# Designing a minibinder against a bacterial oxidoreductase

The target is a bacterial NAD(P)-dependent oxidoreductase, or possibly one domain of it. The site spans its strand around Phe10, the helix from Tyr39 to Glu49, a patch around Phe64 and His72, and the helix from His94 to Arg106. Nothing here is measured: all structures and outcomes are computed.

Target sequence: MKAHAPDARFIMSSTSHVYNKDNPHPGREDDPVDPQHAYPASKVAAERELRESGLNWSILRFPFVYGDGDRHLESLPDHVGAWHPAQRMSTIHHRDIAQAVTLALRGAFDRRVVNIADEAPSSIYELAGIVGSPMKSSAEPLANPWYLHVDTSLARSLGFRPSIRTVYQAFEEGLS

Starting binder, 75 residues: SLRALFDRLAENGEDVPAEDDEDETALILNSASDDGFPELERVRVRELDDGSLEVRLKFSDRPDDDWNTYTIPPQ

A model of the two together, with the target as the first chain:
């Protein structure tokens, strides 16, 4: 690093898979974090280091990332076959990650942790159906409908407007 | 120190900026996933001659030379 550029911005790509599995609402940036797996745990540790550094930091928490031929949605049934089909999951399209990074570079998220997600979390059942691999429903209760769902009101208040607002839009426009 | 911070982040798998990256006004920190889902692994940004930003995204399940690229107009 150069000998200190005091107004340089340090933007971190983090995960939204950090909120408590029993959280009674969509995850908000000021909620306690309780990551259940090694990857989100390492991200939380890195977030703390950056937040305590004194740098001009911003932290973008992305949920499930998809788009533009990456086949992440199409491969989803191979990864979530044991998940409850009613479980919802927030999503974000590649193009809107690029927009969020641009906003962060221009100062919109200075010294903020921000969930970056589109407008409509989808159930695993819906996602499987849209990619052509329909799942069966389940009679078992869903433990927490808010797990993996994030609140996006902060990002919106800071100027983030996803251009791909739903997975359905991405499929309709051929951008999945 | 800044160097010590970046060394700790890199030891934990974060993709930290190069020490002498002179063309950046901001720096992007990323990491690879180990939870079985494809995750955003690297982000690179550069400013183009017309003031637009080129944002390149690398996902963990793609070859090292396979990036998605987006151009964001100047503000």
């Amino acid at each position: 690093m150069k000998a200190h550029a005091p107004d340089a911005r340090f933007i971190m790509s983090s995960t939204s898979h950090v909120y408590n599995k029993d959280n009674p609402h969509p995850g908000r940036e000021d909620d306690p974090v309780d990551p259940q797996h090694a990857y989100p745990a390492s991200k939380v540790a890195a977030e703390r280091e950056l937040r305590e550094s004194g740098l001009n930091w911003s932290i973008l928490r992305f949920p499930f990332v998809y788009g533009d031929g990456d086949r992440h949605l199409e491969s989803l049934p191979d990864h979530v076959g044991a998940w409850h089909p009613a479980q919802r999951m927030s999503t974000i399209h590649h193009r809107d990650i690029a927009q969020a990074v641009t906003l962060a570079l221009r100062g919109a998220f200075d010294r903020r942790v921000v969930n970056i997600a589109d407008e409509a979390p989808s159930s695993i059942y819906e996602l499987a159906g849209i990619v052509g691999s329909p799942m069966k429903s389940s009679a078992e209760p869903l433990a927490n409908p808010w797990y993996l769902h994030v609140d996006t009101s902060l990002a919106r208040s800071l100027g983030f407007r996803p251009s791909i607002r739903t997975v359905y839009q991405a499929f309709e426009e051929g951008l999945s | 120190s800044l160097r010590a911070l970046f060394d700790r982040l890199a030891e934990n798998g974060e993709d930290v900026p190069a020490e002498d990256d002179e063309d950046e006004t901001a720096l992007i920190l990323n990491s690879a996933s180990d939870d079985g889902f494809p995750e955003l692994e690297r982000v690179r940004v550069r400013e183009l001659d017309d003031g637009s930003l080129e944002v390149r995204l690398k996902f963990s399940d793609r070859p090292d030379d396979d990036w998605n690229t987006y151009t964001i107009p100047p503000q």

Mutations are always in the binder. Each variant is made from, and compared with, the best design so far, called the incumbent.

## The rim and the first helix

The first variant is E14R+S33R+R62A+Q75V. Glu14 forms a salt bridge with target Lys43, while Ser33, Arg62 and Gln75 meet target Tyr39, Asp70 (faintly) and Arg106. The modelled interface is about as stable as before. Only Val75 keeps its contact, but binder Glu39 takes over the bridge to Lys43, perhaps compensating.

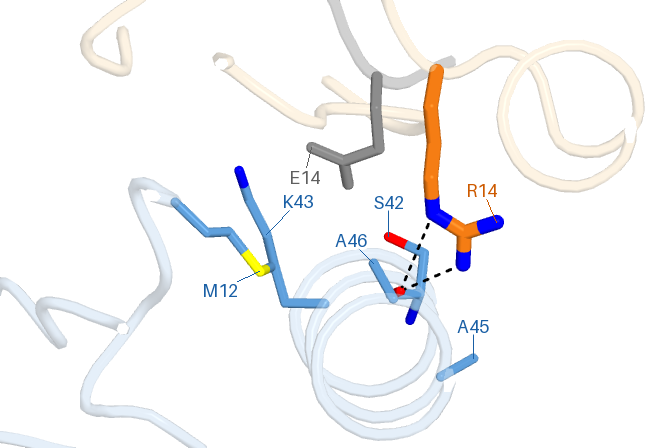
E14R near target Lys43 and Ala46, with the old side chain gray, the new one orange and target residues blue. Throughout, dashed lines are the polar contacts of just the one model drawn; the description keeps to bonds found in a majority of the models.

L2Y enlarges a helix residue that rests on target Phe10 and Leu55. Predicted binding is essentially unchanged. Tyr2 keeps Leu55 and exchanges Phe10 for target His4, apparently an even trade.

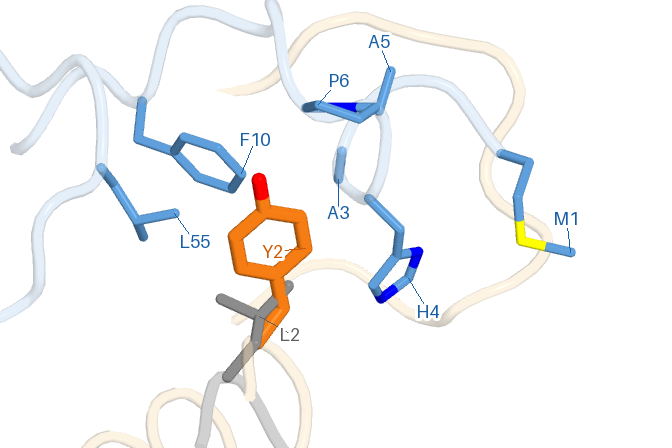
L2Y with target His4, Phe10 and Leu55.

In F6Y+L29F+Y70F, Phe6 starts against target Phe10, Leu29 grazes target Ser13, and Tyr70 hydrogen-bonds to target Asp68 and His94. Predicted affinity comes out behind the incumbent's. Phe29 gains Phe10 and backbone hydrogen bonds, but Tyr6 draws away from Phe10, and Phe70, lacking a hydroxyl, loses both polar bonds. Either loss could be responsible.

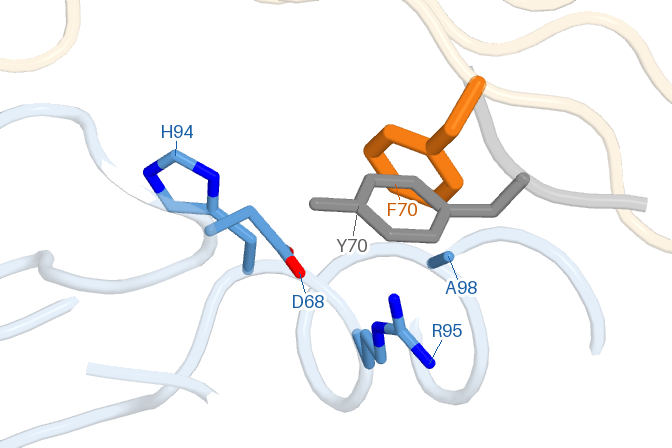
Y70F with target Asp68, His94, Arg95 and Ala98.

R8H replaces the helix's salt-bridge partner for target Glu49. The variant is predicted to preserve affinity. His8, shorter and mostly uncharged, hardly reaches Glu49, so this bridge probably contributes little. The starting design remains the incumbent.

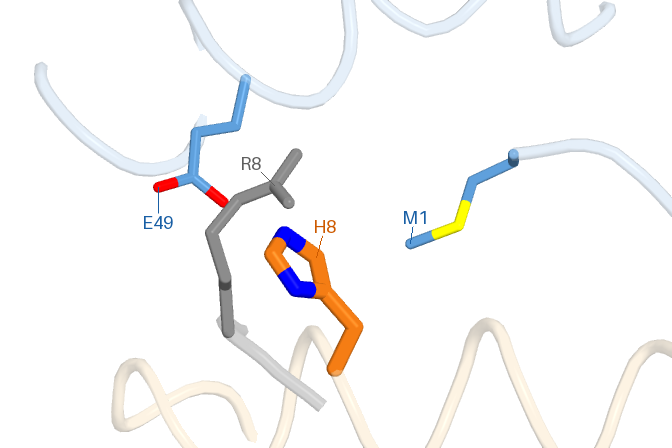
R8H with target Met1 and Glu49.

## Along the target's strand and its flanking helices

N12L+E14I+L27Y changes Asn12, which has no lasting partner, Glu14, which bridges to target Lys43, and Leu27, which brushes target Ile11. The modelled interface is more stable, and this becomes the incumbent. Leu12 covers target Ala45 and Ala46, and Ile14 keeps contact with Ala46. Tyr27 lies against target His4, Ala8 and Phe10 and hydrogen-bonds to the Ala3 backbone, while its own backbone pairs with target Arg9 and Ile11.

Such pairing extends a sheet across the interface, and nonpolar side chains suit the small methyl groups of an alanine patch. Both may help, but their shares cannot be separated.

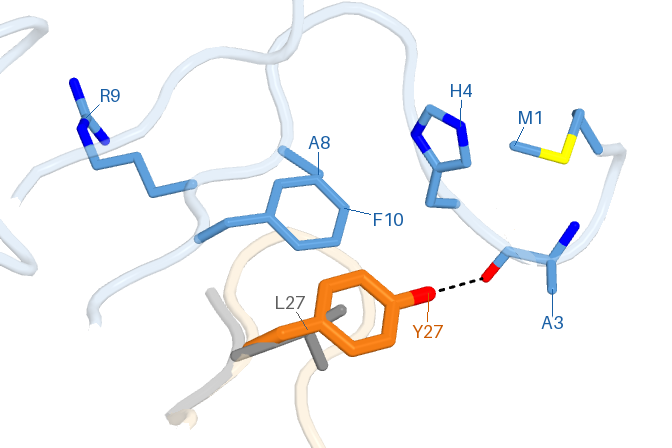
L27Y with target Ala3, His4, Ala8, Arg9 and Phe10.

Next comes E24D+L29M+L40A. Glu24 skims the target's N-terminal loop, and Leu40 touches target Phe62. Leu29 now pairs with the backbone of target Ile11 and Ser13 and contacts Met12 and Leu50. Predicted binding is weakened. Met29 retains only Met12, Ala40 loses Phe62, and Asp24 stays peripheral. Lost strand pairing and thinner hydrophobic packing are plausible causes.

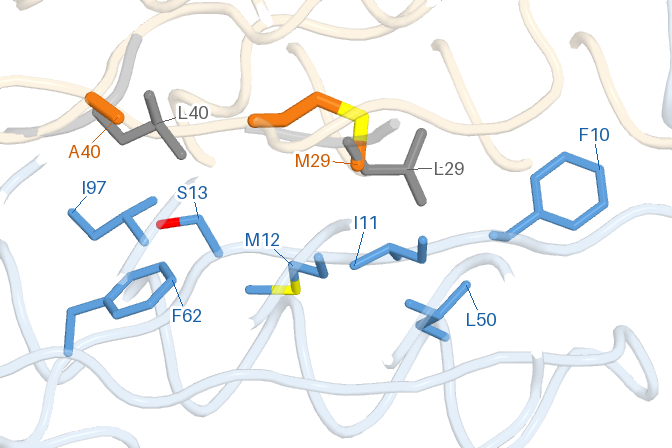
L29M+L40A with target Ile11, Met12, Ser13, Leu50 and Phe62.

A26R+Y27L+L29D+S31P alters both paired strand residues, along with Ala26, loosely near target Arg9, and Ser31, which hydrogen-bonds to target Lys43. Computed affinity falls behind. Arg26 now meets target Phe10 and pairs with Ile11, while positions 27, 29 and 31 keep only glancing contacts. The strand seems to slip, perhaps because aspartate suits a hydrophobic surface poorly and proline restricts the backbone.

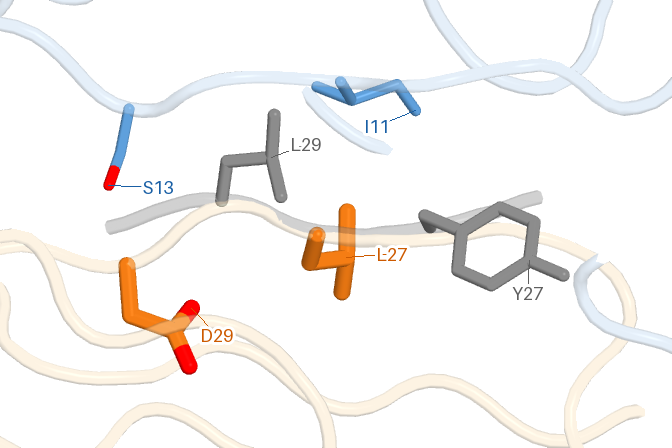
Y27L+L29D near target Ile11 and Ser13, with the old binder laid onto the new pose.

V43T swaps a methyl for a hydroxyl on a residue that only grazes target Val101. The variant is predicted to enhance affinity and becomes the incumbent. Thr43 is equally remote, so its own contacts do not explain the gain. Elsewhere, binder Ile28 moves from target Ile11 to Leu105, Asn30 and Ser31 gain hydrogen bonds to target Ser13 and Tyr39, and Leu29 and Leu40 give up some packing. The effect may be an indirect reseating of the binder.

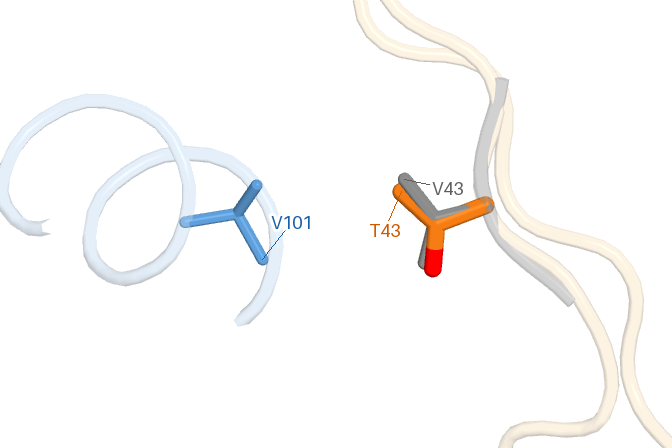
V43T with target Val101.

L29F+T43V+L57A+R62P undoes that mutation and changes three other residues: the paired Leu29, Leu57 against target Ile97 and Ala98, and Arg62 close to target Gly69 and Asp70. The interface is plausibly less stable in the model. Phe29 keeps the pairing and adds target Phe10 and Leu50, but the other three make no lasting contact, and binder Asp61 loses target His72. Shrinking Leu57 may leave a cavity, though the reversion could also explain the loss.

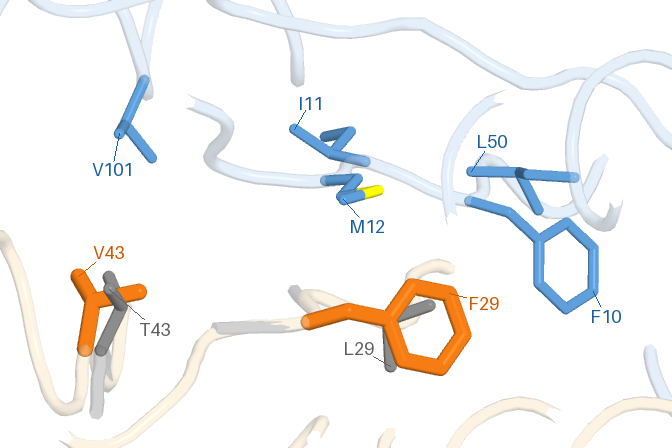
L29F+T43V with target Phe10, Met12, Leu50 and Val101.

## The loops around the paired strand

In Y27L+P38G+E39P, Tyr27 starts against target Phe10, Pro38 against target His72 and Glu39 against target Tyr39. Binding is expected to weaken. Leu27 keeps both Phe10 and the strand pairing, whereas Gly38 and Pro39 almost lose their partners. Moving the rigid proline and adding a flexible glycine may unsettle the loop, although the smaller side chain at 27 could contribute.

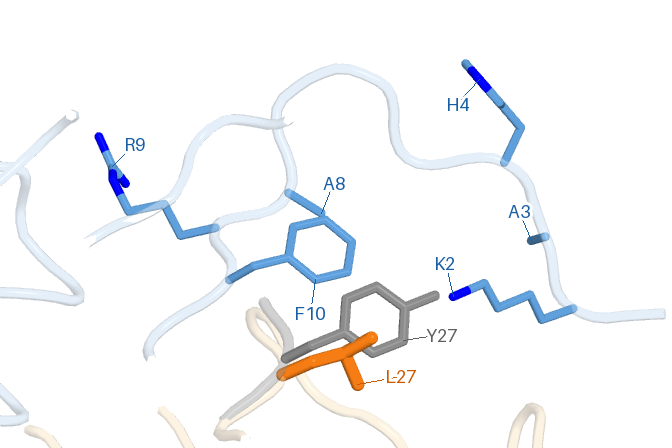
Y27L with target His4, Arg9 and Phe10.

L12H+F37H+L53Y+Q75Y samples scattered positions. Leu12 covers the target's alanine pair, Phe37 meets target Phe64 and His79, and Leu53 and Gln75 touch target Thr102 and Arg106. Predicted affinity comes out even. His12 still covers the alanines and adds a backbone hydrogen bond to target Ser42. His37 loses its partners, Tyr53 spreads onto target Leu105 and Arg106, and Tyr75 keeps Arg106. Gains and losses may cancel.

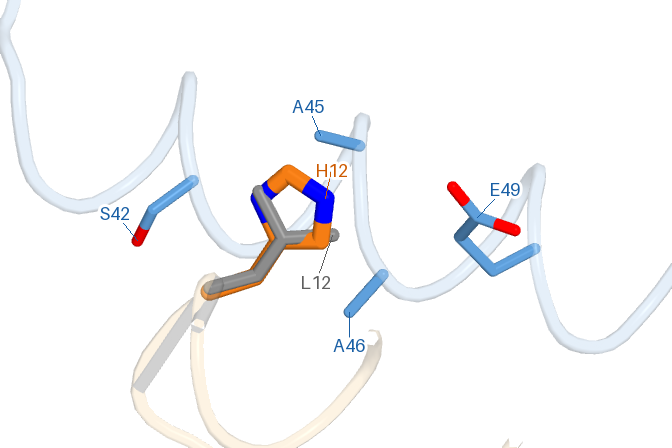
L12H with target Ser42, Ala45 and Ala46.

L12N+I14E+Y27L restores three starting residues where the incumbent contacts target Ala45, Ala46 and Phe10. The variant is predicted to lower affinity sharply. Glu14 regains its salt bridge to target Lys43, but Asn12 leaves the alanines, and binder Leu27 and Thr25 both lack the backbone bond to target Arg9. The bridge apparently cannot make up for the lost cover and shorter pairing.

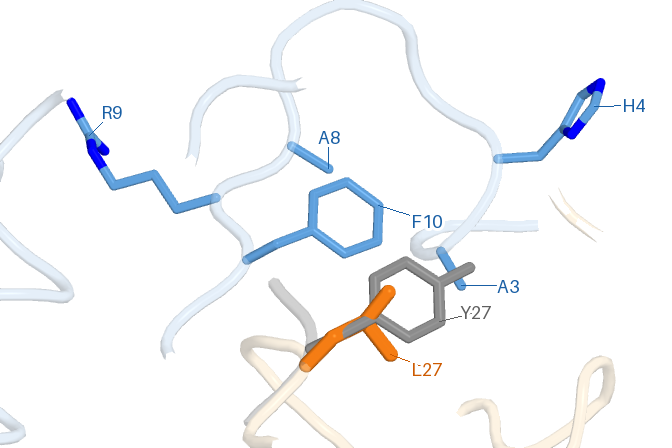
Y27L with target Ala3, Arg9 and Phe10.

E22P+N30F+S31A changes Glu22, which skims the target's N-terminal loop, Asn30, hydrogen-bonded to target Ser13, and Ser31, bonded to target Tyr39 and Lys43. The modelled interface is far less stable. Pro22 gains a backbone bond to target Ala5, but Phe30 and Ala31 lose all their hydrogen bonds to the target. Those polar links probably secure the end of the paired strand.

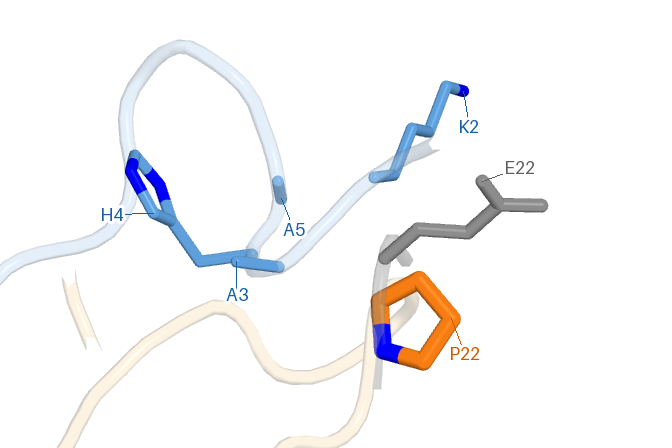
E22P with target Lys2, Ala3, His4 and Ala5.

Y27L+L29D+N68T replaces the two paired strand residues and Asn68, which hydrogen-bonds to target His94. Predicted binding is weakened. Leu27 turns toward target Ile11 and Val101, Asp29 is nearly detached, and binder Ile28 takes over the pairing with Ile11. Thr68 loses its bond. The strand again appears to shift out of register, and the two variants where it does so share Asp29.

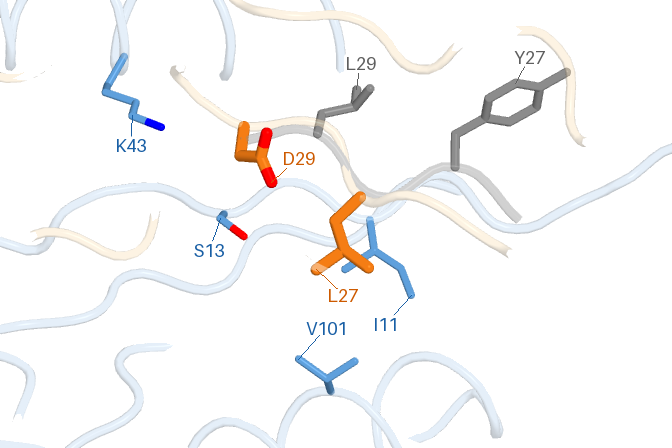
Y27L+L29D near target Ile11, Ser13, Lys43 and Val101, with the old binder laid onto the new pose.

## The Phe64 and His94 region and the N-terminal loop

In E24R+I28V+F37Y+N68Y, Glu24 starts loosely near target Ala5 and Ala8, Ile28 on target Leu105, Phe37 on target Phe64 and His79, and Asn68 bonded to target His94. Computed affinity comes out ahead, making this the incumbent. Arg24 forms a backbone bond with Ala5, Val28 settles against target Ile11 and Val101, and Tyr37 keeps Phe64 only. Tyr68 lies across target Asp68, Asp70 and His94, and binder Tyr70 gains a hydrogen bond to His94. Broader aromatic cover and a snugger strand may both help, but no mutation is isolated.

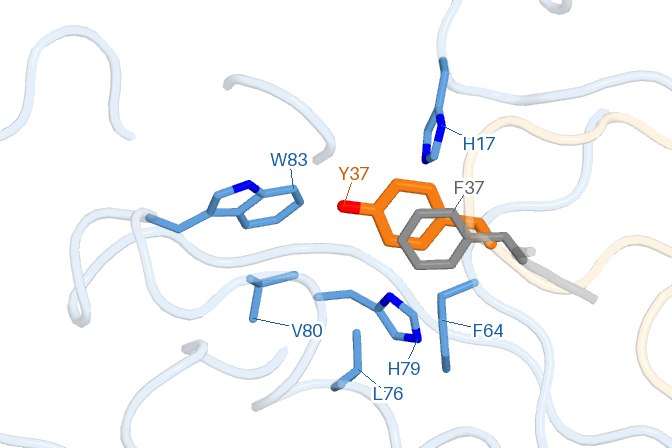
F37Y with target His17, Phe64, His79 and Trp83.

E22P+R24V+V28I+Q75E changes two residues whose backbones bond to target Ala5, plus Val28, against target Ile11 and Val101, and Gln75, against target Arg106. The variant is predicted to preserve affinity. Pro22 keeps its bond and adds target Lys2, Val24 and Glu75 loosen, and Ile28 returns to target Leu105. Since E22P is tolerated here, the earlier large loss more likely came from N30F, S31A or both.

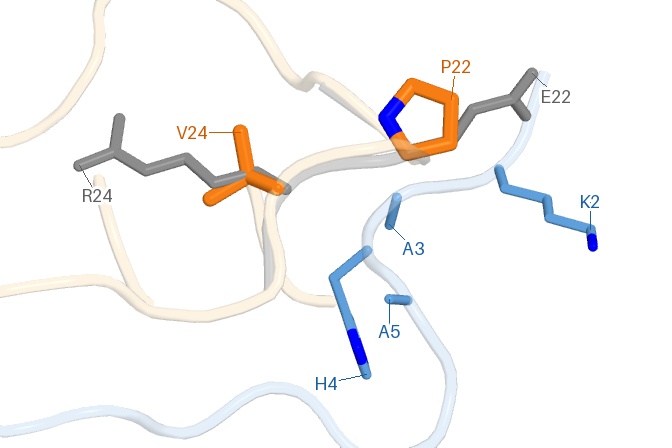
E22P+R24V with target Lys2, Ala3, His4 and Ala5.

## What the target wants from a binder

The best design carries N12L+E14I+E24R+L27Y+I28V+F37Y+V43T+N68Y. Its interface is modelled with confidence, and it is predicted to bind far better than the starting design.

Final binder: SLRALFDRLAELGIDVPAEDDEDRTAYVLNSASDDGYPELERTRVRELDDGSLEVRLKFSDRPDDDWYTYTIPPQ

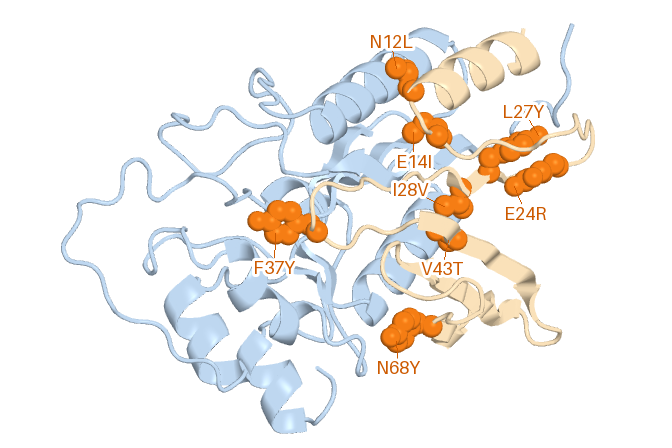
The final complex, with the target pale blue, the binder pale orange and side chains that differ from the start as orange spheres.

The predictions favor a binder strand that pairs with the target's backbone from Arg9 to Ser13, with Tyr27 over target Phe10, valine or isoleucine at 28, and Leu29 against target Met12. Just beyond it, they favor small polar residues, Asn30 and Ser31, bonding to target Ser13 and Lys43. Target Ala45 and Ala46 appear to want cover from binder positions 12 and 14: leucine and isoleucine suit them, and histidine is tolerated at 12.

Across the site, the favored design sets hydrophobic Leu57 and Phe59 against target His94 and Ile97, Tyr68 and Tyr70 around target Asp68 and His94, and Tyr37 and Pro38 against target Phe64. Thr43 is the only mutation with a predicted benefit shown on its own, probably an indirect one; the other preferences rest on combined mutations. Binder positions 2, 8 and 75 look permissive, and the salt bridges to target Lys43 and Glu49 seem dispensable.

The predictions argue against aspartate at 29, leucine at 27, removing the polar groups at 30, 31 or 70, shrinking Leu57, and rearranging the loop at 38 and 39.